Designing a minibinder against an ADF-H domain-containing protein

The target is an ADF-H domain-containing protein from Allomyces macrogynus.

Target sequence: MVWNALMYTAIKPELVDQYRELGKPDSPAVAIVVHWTDAGTFESVPVTTLDESTLPHNGCAYIVTRGGKNGDVFLTWTPPVAYERTRAAYLEHAPQLSGWLECYTPKLSRHVASTAKEALMLLL

Starting binder: SKLYTRKEQFEEFLNPIKDLKAEGSKHIKEVLDNIIKMFSEEAEKNKEVKKLFKEFLKEAKKILA

Predicted structure:
Amino acid sequence: MVWNALMYTAIKPELVDQYRELGKPDSPAVAIVVHWTDAGTFESVPVTTLDESTLPHNGCAYIVTRGGKNGDVFLTWTPPVAYERTRAAYLEHAPQLSGWLECYTPKLSRHVASTAKEALMLLL
Amino acid sequence: SKLYTRKEQFEEFLNPIKDLKAEGSKHIKEVLDNIIKMFSEEAEKNKEVKKLFKEFLKEAKKILA
């Protein structure tokens, strides 16, 4: 999908700043949790803890990490208890965000996970 | 909070090139190729995007010189 640069980019500068900071050795954050909103934007929160509590129990998220065992990782978290239309929306919109982040990293691996074990094995 | 315009997006994409150059990274071409991939289809179809993309490539070339 091609974005109208004047009106409709979904990506905010604060998300980009958070991603660039996440890659630095002195970063206090270990991941960025990102939600797709009904307004058509990505809302992000850097987090200092990455464990099962980081993953929304009843909803979807994108989880972004840098410099782990699997390099830079973009995870779409779609637990089966989340509403089917929400899971579908997160899968549909993932390439907008991951494509942007790929411009900041030599390689960004993209994954989908539905269990905490699976997600954490990819992110840690 | 503010969203990027297309012009601001291109200007922002110079930052990863600058960062990688400063670090002596071997991966500058991979990142540049990712940026090119993001815009290639739109640049074929839109004169304004094509112009901004050409300016981006010109500025990236200066950084990498």

All structures and binding effects here are computed rather than measured, so they may be mistaken.

1. What do T5V, R6Y and E12A do to the starting binder? Its loop residue Thr5 has no steady partner, while in helix 1 Arg6 rests on target Trp3, and Glu12 touches target Val16 and hydrogen-bonds to Tyr104. The result is a large predicted loss, with no reliable bound pose. Removing the Glu12 hydrogen bond may contribute, but the three effects cannot be separated.

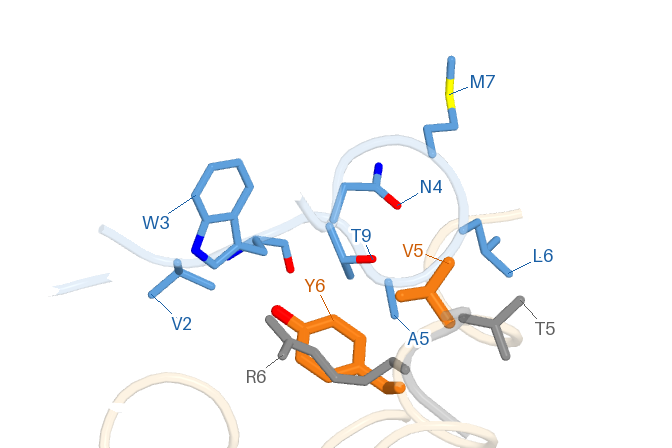
R6Y and T5V overlaid on the earlier pose near target Trp3 and Met7, with old side chains gray, new ones orange and target residues blue. Throughout, dashed lines are the polar contacts of just the one model drawn; only those that persist from model to model count as bonds in the text.

2. How do Y4F, R6K and E12I fare? Besides Arg6 and Glu12, this step changes binder Tyr4, a loop residue that makes a backbone hydrogen bond to target Thr9 and lies against Ile11, Lys12, Pro13, Val16 and Trp100. Predicted binding is much weaker, and the variant cannot be placed with confidence. An aromatic ring and a positive charge survive, so finer details, such as the tyrosine hydroxyl or the glutamate carboxylate, may matter.

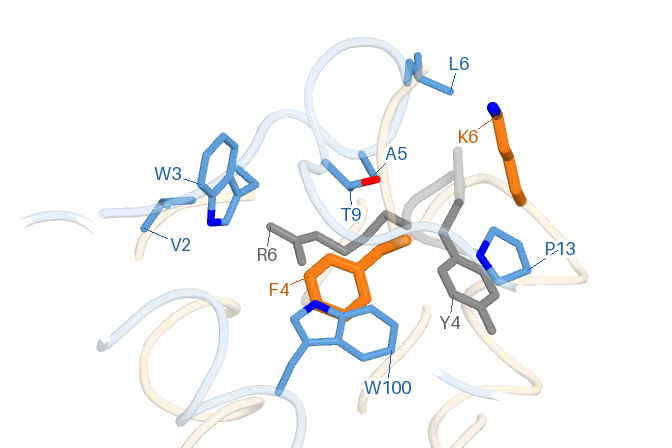
Y4F and R6K on the earlier pose, near target Trp3, Pro13 and Trp100.

3. What happens with E12I, N15G and D19Y, all in helix 1? Glu12 bonds to target Tyr104, Asn15 grazes target Arg20, and Asp19 forms a salt bridge with that arginine. The variant ranks far lower, with no dependable pose. Losing both acids could cost polar contacts, and glycine tends to loosen a helix.

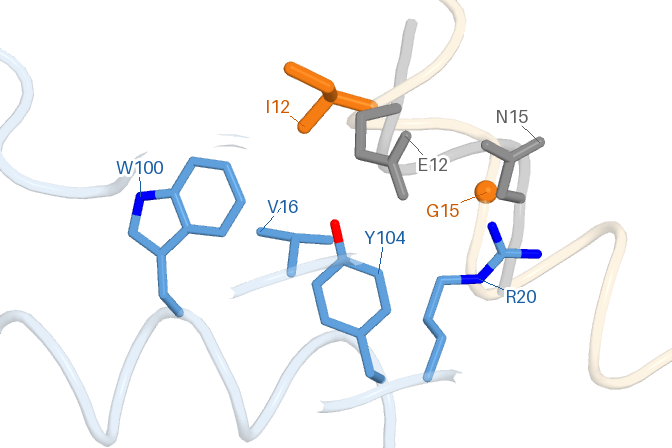
E12I and N15G on the earlier pose, near target Val16, Arg20 and Tyr104.

4. Where do Y4M, T5N and E12L lead? Binder Tyr4 sits against target Pro13 and Trp100, Thr5 has no regular contact, and Glu12 meets target Tyr104. This design underperforms badly in silico, and its placement is uncertain. Flexible methionine may be a poor substitute for a flat ring, and leucine cannot supply glutamate's hydrogen bond.

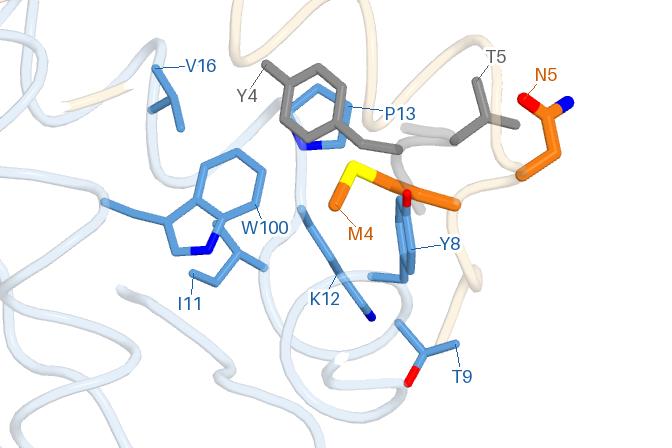
Y4M and T5N near target Thr9, Ile11, Pro13 and Trp100.

5. What is the effect of T5S, N15D and N34V? Thr5 and Asn15 have little contact with the target, whereas Asn34 in helix 2 hydrogen-bonds to the backbone of target Glu102 and Thr105. The variant is predicted to bind far worse, and no convincing complex emerges. Valine's side chain cannot make those bonds and is often unfavorable in a helix, either of which might contribute.

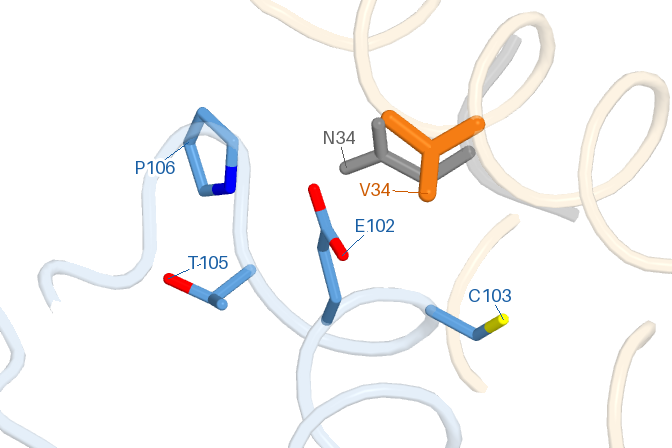
N34V on the earlier pose, near target Glu102 and Thr105.

6. How does the binder respond to Y4H, T5I and E12M? Again, Tyr4 lies along target Ile11 to Pro13, Thr5 lacks a steady partner, and Glu12 bonds to target Tyr104. A large predicted loss follows, so the starting design remains the incumbent. With no trustworthy pose, one can only suspect that histidine covers the tyrosine's site poorly or that the glutamate is missed.

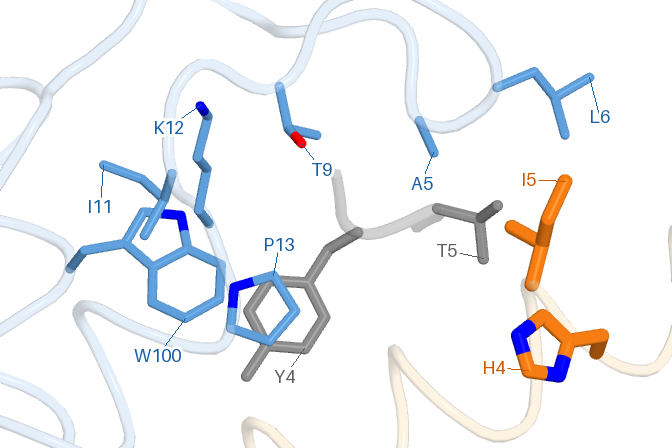
Y4H and T5I on the earlier pose, near target Thr9, Pro13 and Trp100.

7. What comes of R6V, Q9A and P16L in helix 1? Arg6 touches target Trp3, Gln9 target Trp100, and Pro16 target Tyr104. This is a predicted gain, and all three substitutions pass into the new incumbent. Val6 now lies against target Met7 and pairs backbones with it, while Ala9 and Leu16 keep their predecessors' partners. Binder Leu3 adds contacts with target Tyr8 and Ala10, although the salt bridge to target Arg20 from Asp19 goes. The backbone pairing may help, as may a steadier helix without proline, but no single substitution can claim the credit.

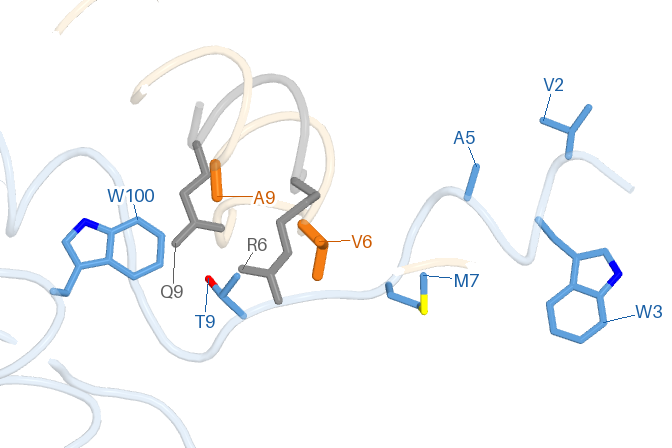
R6V and Q9A near target Trp3, Met7 and Trp100.

8. How do Y4Q, F13Y and E48V compare with the new incumbent? Tyr4 now pairs its backbone with target Thr9 and Ile11. Phe13 in helix 1 meets target Trp100, Cys103 and Tyr104, and Glu48 in helix 3 touches target Met7. The variant ranks much lower, its pose unresolved. Plausible costs are the lost ring at position 4 and a new hydroxyl in largely nonpolar surroundings at 13.

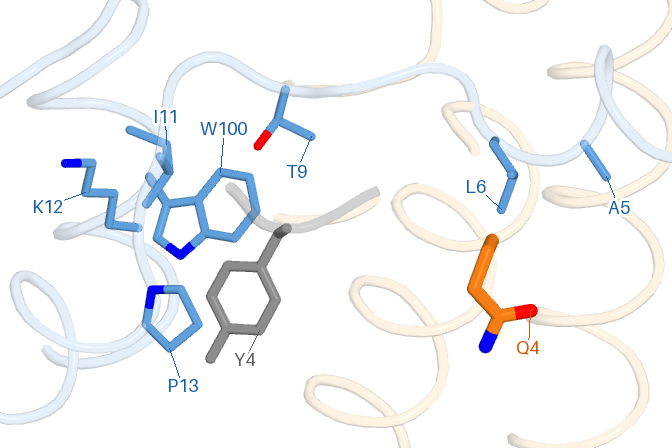
Y4Q on the earlier pose, near target Thr9, Ile11 and Pro13.

9. What follows from F13H, L16A and M38E? Phe13 contacts target Trp100, Cys103 and Tyr104, with Leu16 sharing the tyrosine and Met38, from helix 2, the tryptophan. Predicted binding is far weaker. His13 keeps the same neighbors, but Ala16 and Glu38 only skim the target. This patch probably favors nonpolar cover, which a more polar ring, a shorter side chain and a charge all erode.

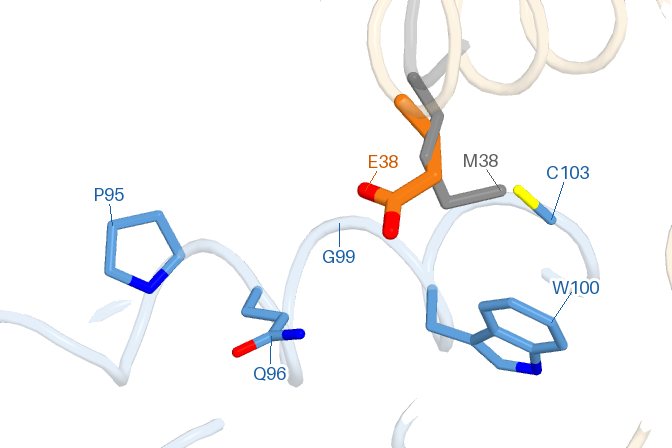
M38E near target Gln96, Gly99, Trp100 and Cys103.

10. What about L3I, Y4R and E12V? In the binder's opening loop, Leu3 touches target Tyr8, Ala10, Lys12 and Thr41, and Tyr4 reaches target Pro13 and Trp100. Glu12 now engages target Arg20 as well as Tyr104. The predicted loss is large, and no clear binding mode appears. Replacing the tyrosine ring with a charge near target Lys12 could be costly, as could removing the acid.

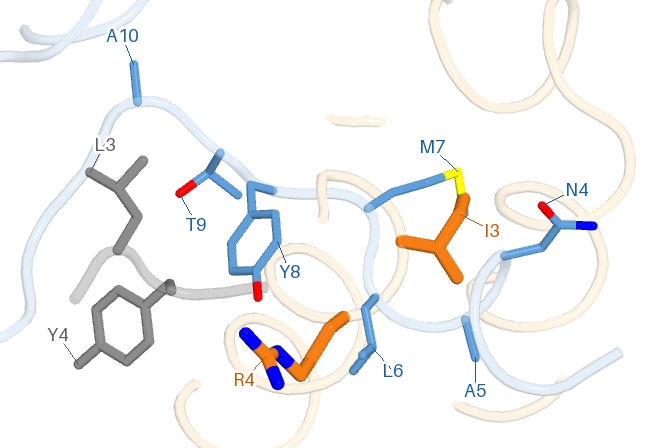
Y4R and L3I on the earlier pose, near target Tyr8, Thr9 and Ala10.

11. How do I28V, I35V and N46H affect the design? In helix 2, Ile28 has no consistent target contact and Ile35 touches target Cys103, while loop residue Asn46 brushes target Met7. The variant strongly outperforms the incumbent in silico and replaces it, carrying all three substitutions forward. His46 rests against Met7, and neither valine steadily touches the target. Binder Leu16 gains target Cys103, and binder His27 now hydrogen-bonds to the backbone of target Glu102 and Cys103, while Asn34 loses its bond to the Glu102 backbone. The smaller valines may let the helices settle differently, though their effect cannot be separated from that of His46.

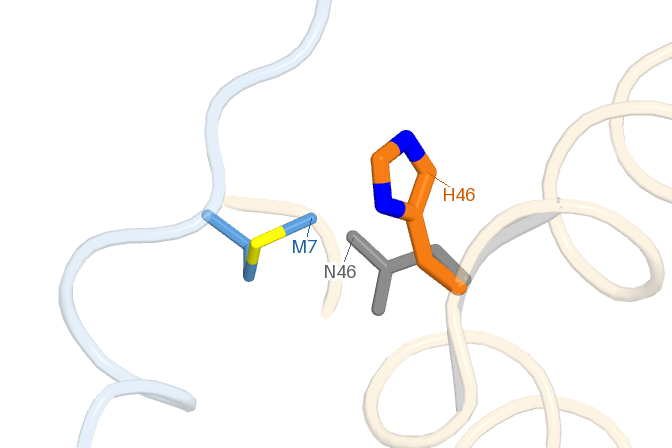
N46H beside target Met7, with the old binder laid onto the new pose.

12. What changes with L3N, E12I and H27K? Leu3 lies against target Tyr8 and Ala10, and Glu12 bonds to target Tyr104. His27, in helix 2, bonds to the target backbone and touches Pro106. The design is predicted to bind worse. Asn3 gains hydrogen bonds to target Thr41 and the Thr9 backbone, but Ile12 makes only glancing contact, and Lys27 keeps just Pro106. The new bonds apparently do not repay those lost.

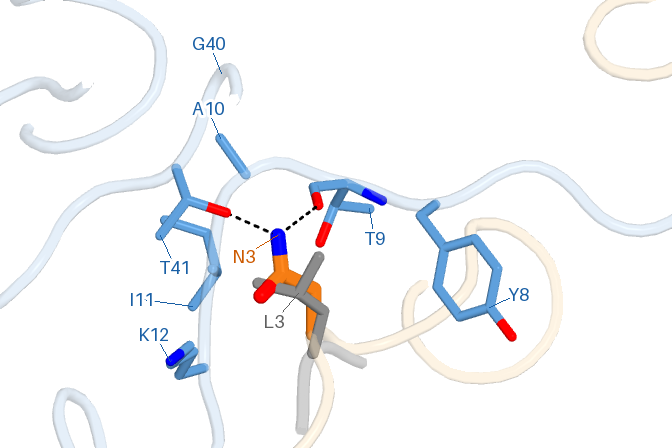
L3N near target Tyr8, Thr9, Ala10 and Thr41.

13. And if L3N comes with L16W and H27F? The incumbent's Leu3 touches target Tyr8 and Ala10, Leu16 covers target Cys103 and Tyr104, and His27 bonds to the nearby target backbone. This combination ranks far lower and yields no credible pose. Tryptophan may be too bulky, and phenylalanine cannot make histidine's side-chain hydrogen bonds.

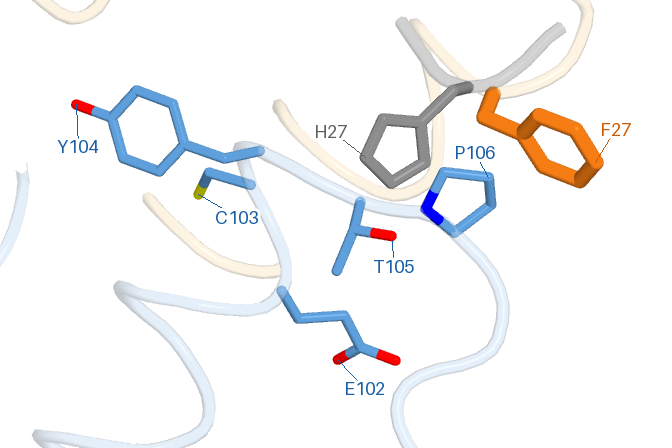
H27F on the earlier pose, near target Glu102, Cys103 and Pro106.

14. What do H27R, V31N and F39L do in helix 2? His27 bonds to the backbone of target Glu102 and Cys103, Val31 touches that cysteine, and Phe39 meets target Thr9 and Trp100. Predicted binding is much weaker, with the docking uncertain. Arginine may not reproduce histidine's bonding geometry, while the other substitutions could thin the nonpolar contact.

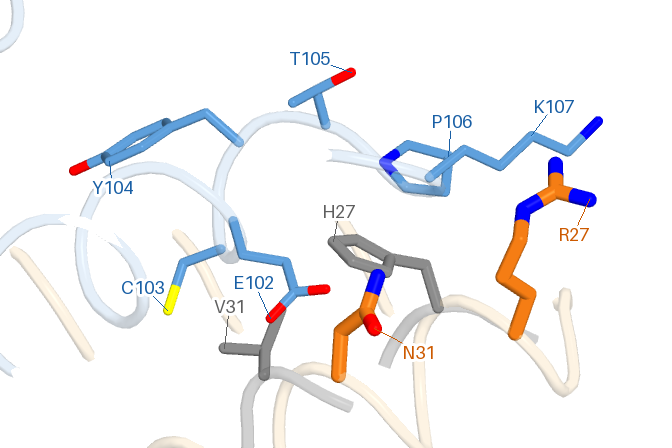
H27R and V31N on the earlier pose, near target Glu102, Cys103 and Pro106.

15. How do Y4K, A9D and E48I turn out? Binder Tyr4 and Ala9 both touch target Trp100, and Glu48 now rests on target Asn4. The variant underperforms by a wide margin in silico, without a reliable pose. Putting charges beside the tryptophan while removing the tyrosine ring is a plausible cause.

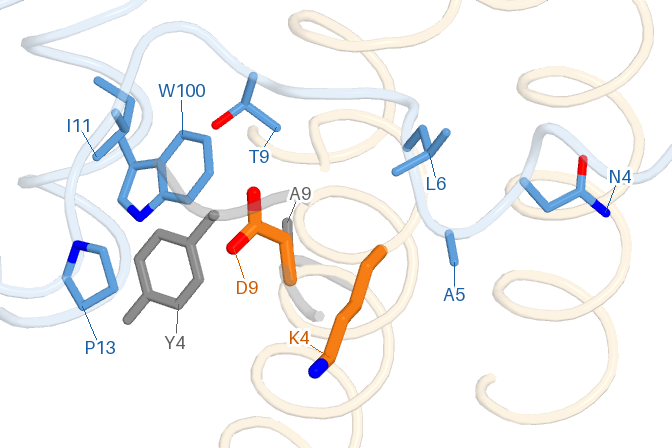
Y4K and A9D on the earlier pose, near target Ile11, Pro13 and Trp100.

16. What results from A9I, E12L and H46V? Ala9 meets target Trp100, Glu12 bonds to target Tyr104, and His46 leans on target Met7. The outcome is a large predicted loss, and the new contacts are too uncertain to read. Isoleucine may crowd a space suited to alanine, and the glutamate's bonding group is again absent.

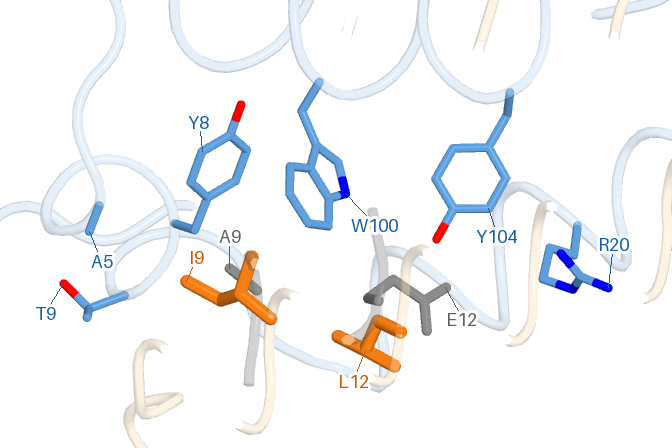
E12L and A9I near target Arg20, Trp100 and Tyr104.

17. Where do T5F, E30Y and E48Q leave the design? Thr5 now touches target Tyr8, Glu30 in helix 2 sits near the like charge of target Glu102, and Glu48 contacts target Asn4. The variant is predicted to bind far worse, with no settled pose. The earlier contacts do not explain this well, though the added rings might cost more than any relief of repulsion gains.

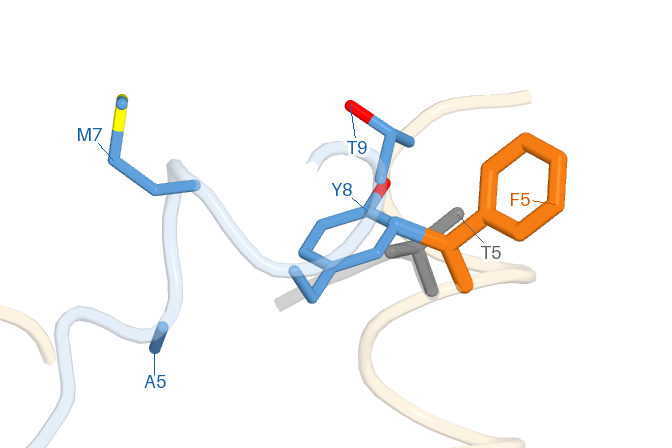
T5F near target Met7, Tyr8 and Thr9.

The best design is the one from step 11, which carries R6V, Q9A, P16L, I28V, I35V and N46H and is predicted to bind far better than the start.

Final binder: SKLYTVKEAFEEFLNLIKDLKAEGSKHVKEVLDNVIKMFSEEAEKHKEVKKLFKEFLKEAKKILA

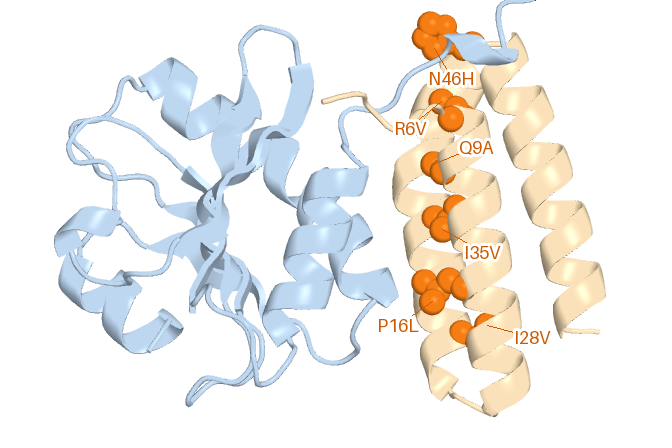
The final complex, with the target pale blue, the binder pale orange and side chains that differ from the start as orange spheres.

The predictions favor a binder that follows the target's Met7 to Pro13 stretch and covers the patch around Trp100, Cys103 and Tyr104. Along the stretch, binder Tyr4 and Val6 pair with the target backbone, while Leu3 and His46 add side-chain packing. Tyrosine is the safest choice at position 4, since every variant replacing it ranks far lower, even with phenylalanine.

Over the patch, the favored binder side chains are nonpolar: small Ala9, aromatic Phe13 and Phe39, and aliphatic Leu16, Val31 and Met38. Around them, Glu12 hydrogen-bonds to target Tyr104, His27 to the backbone of target Glu102 and Cys103, and Asn34 to target Glu102 and the Gly99 backbone. Valines at binder positions 28 and 35 accompany the largest predicted gain, so residues without steady target contact deserve attention too.

The predictions argue against new charges facing target Trp100, against losing the ring at binder position 4, and against nonpolar replacements at 12, 27 or 34. Because every step changes several residues, each of these preferences is an inference from combinations.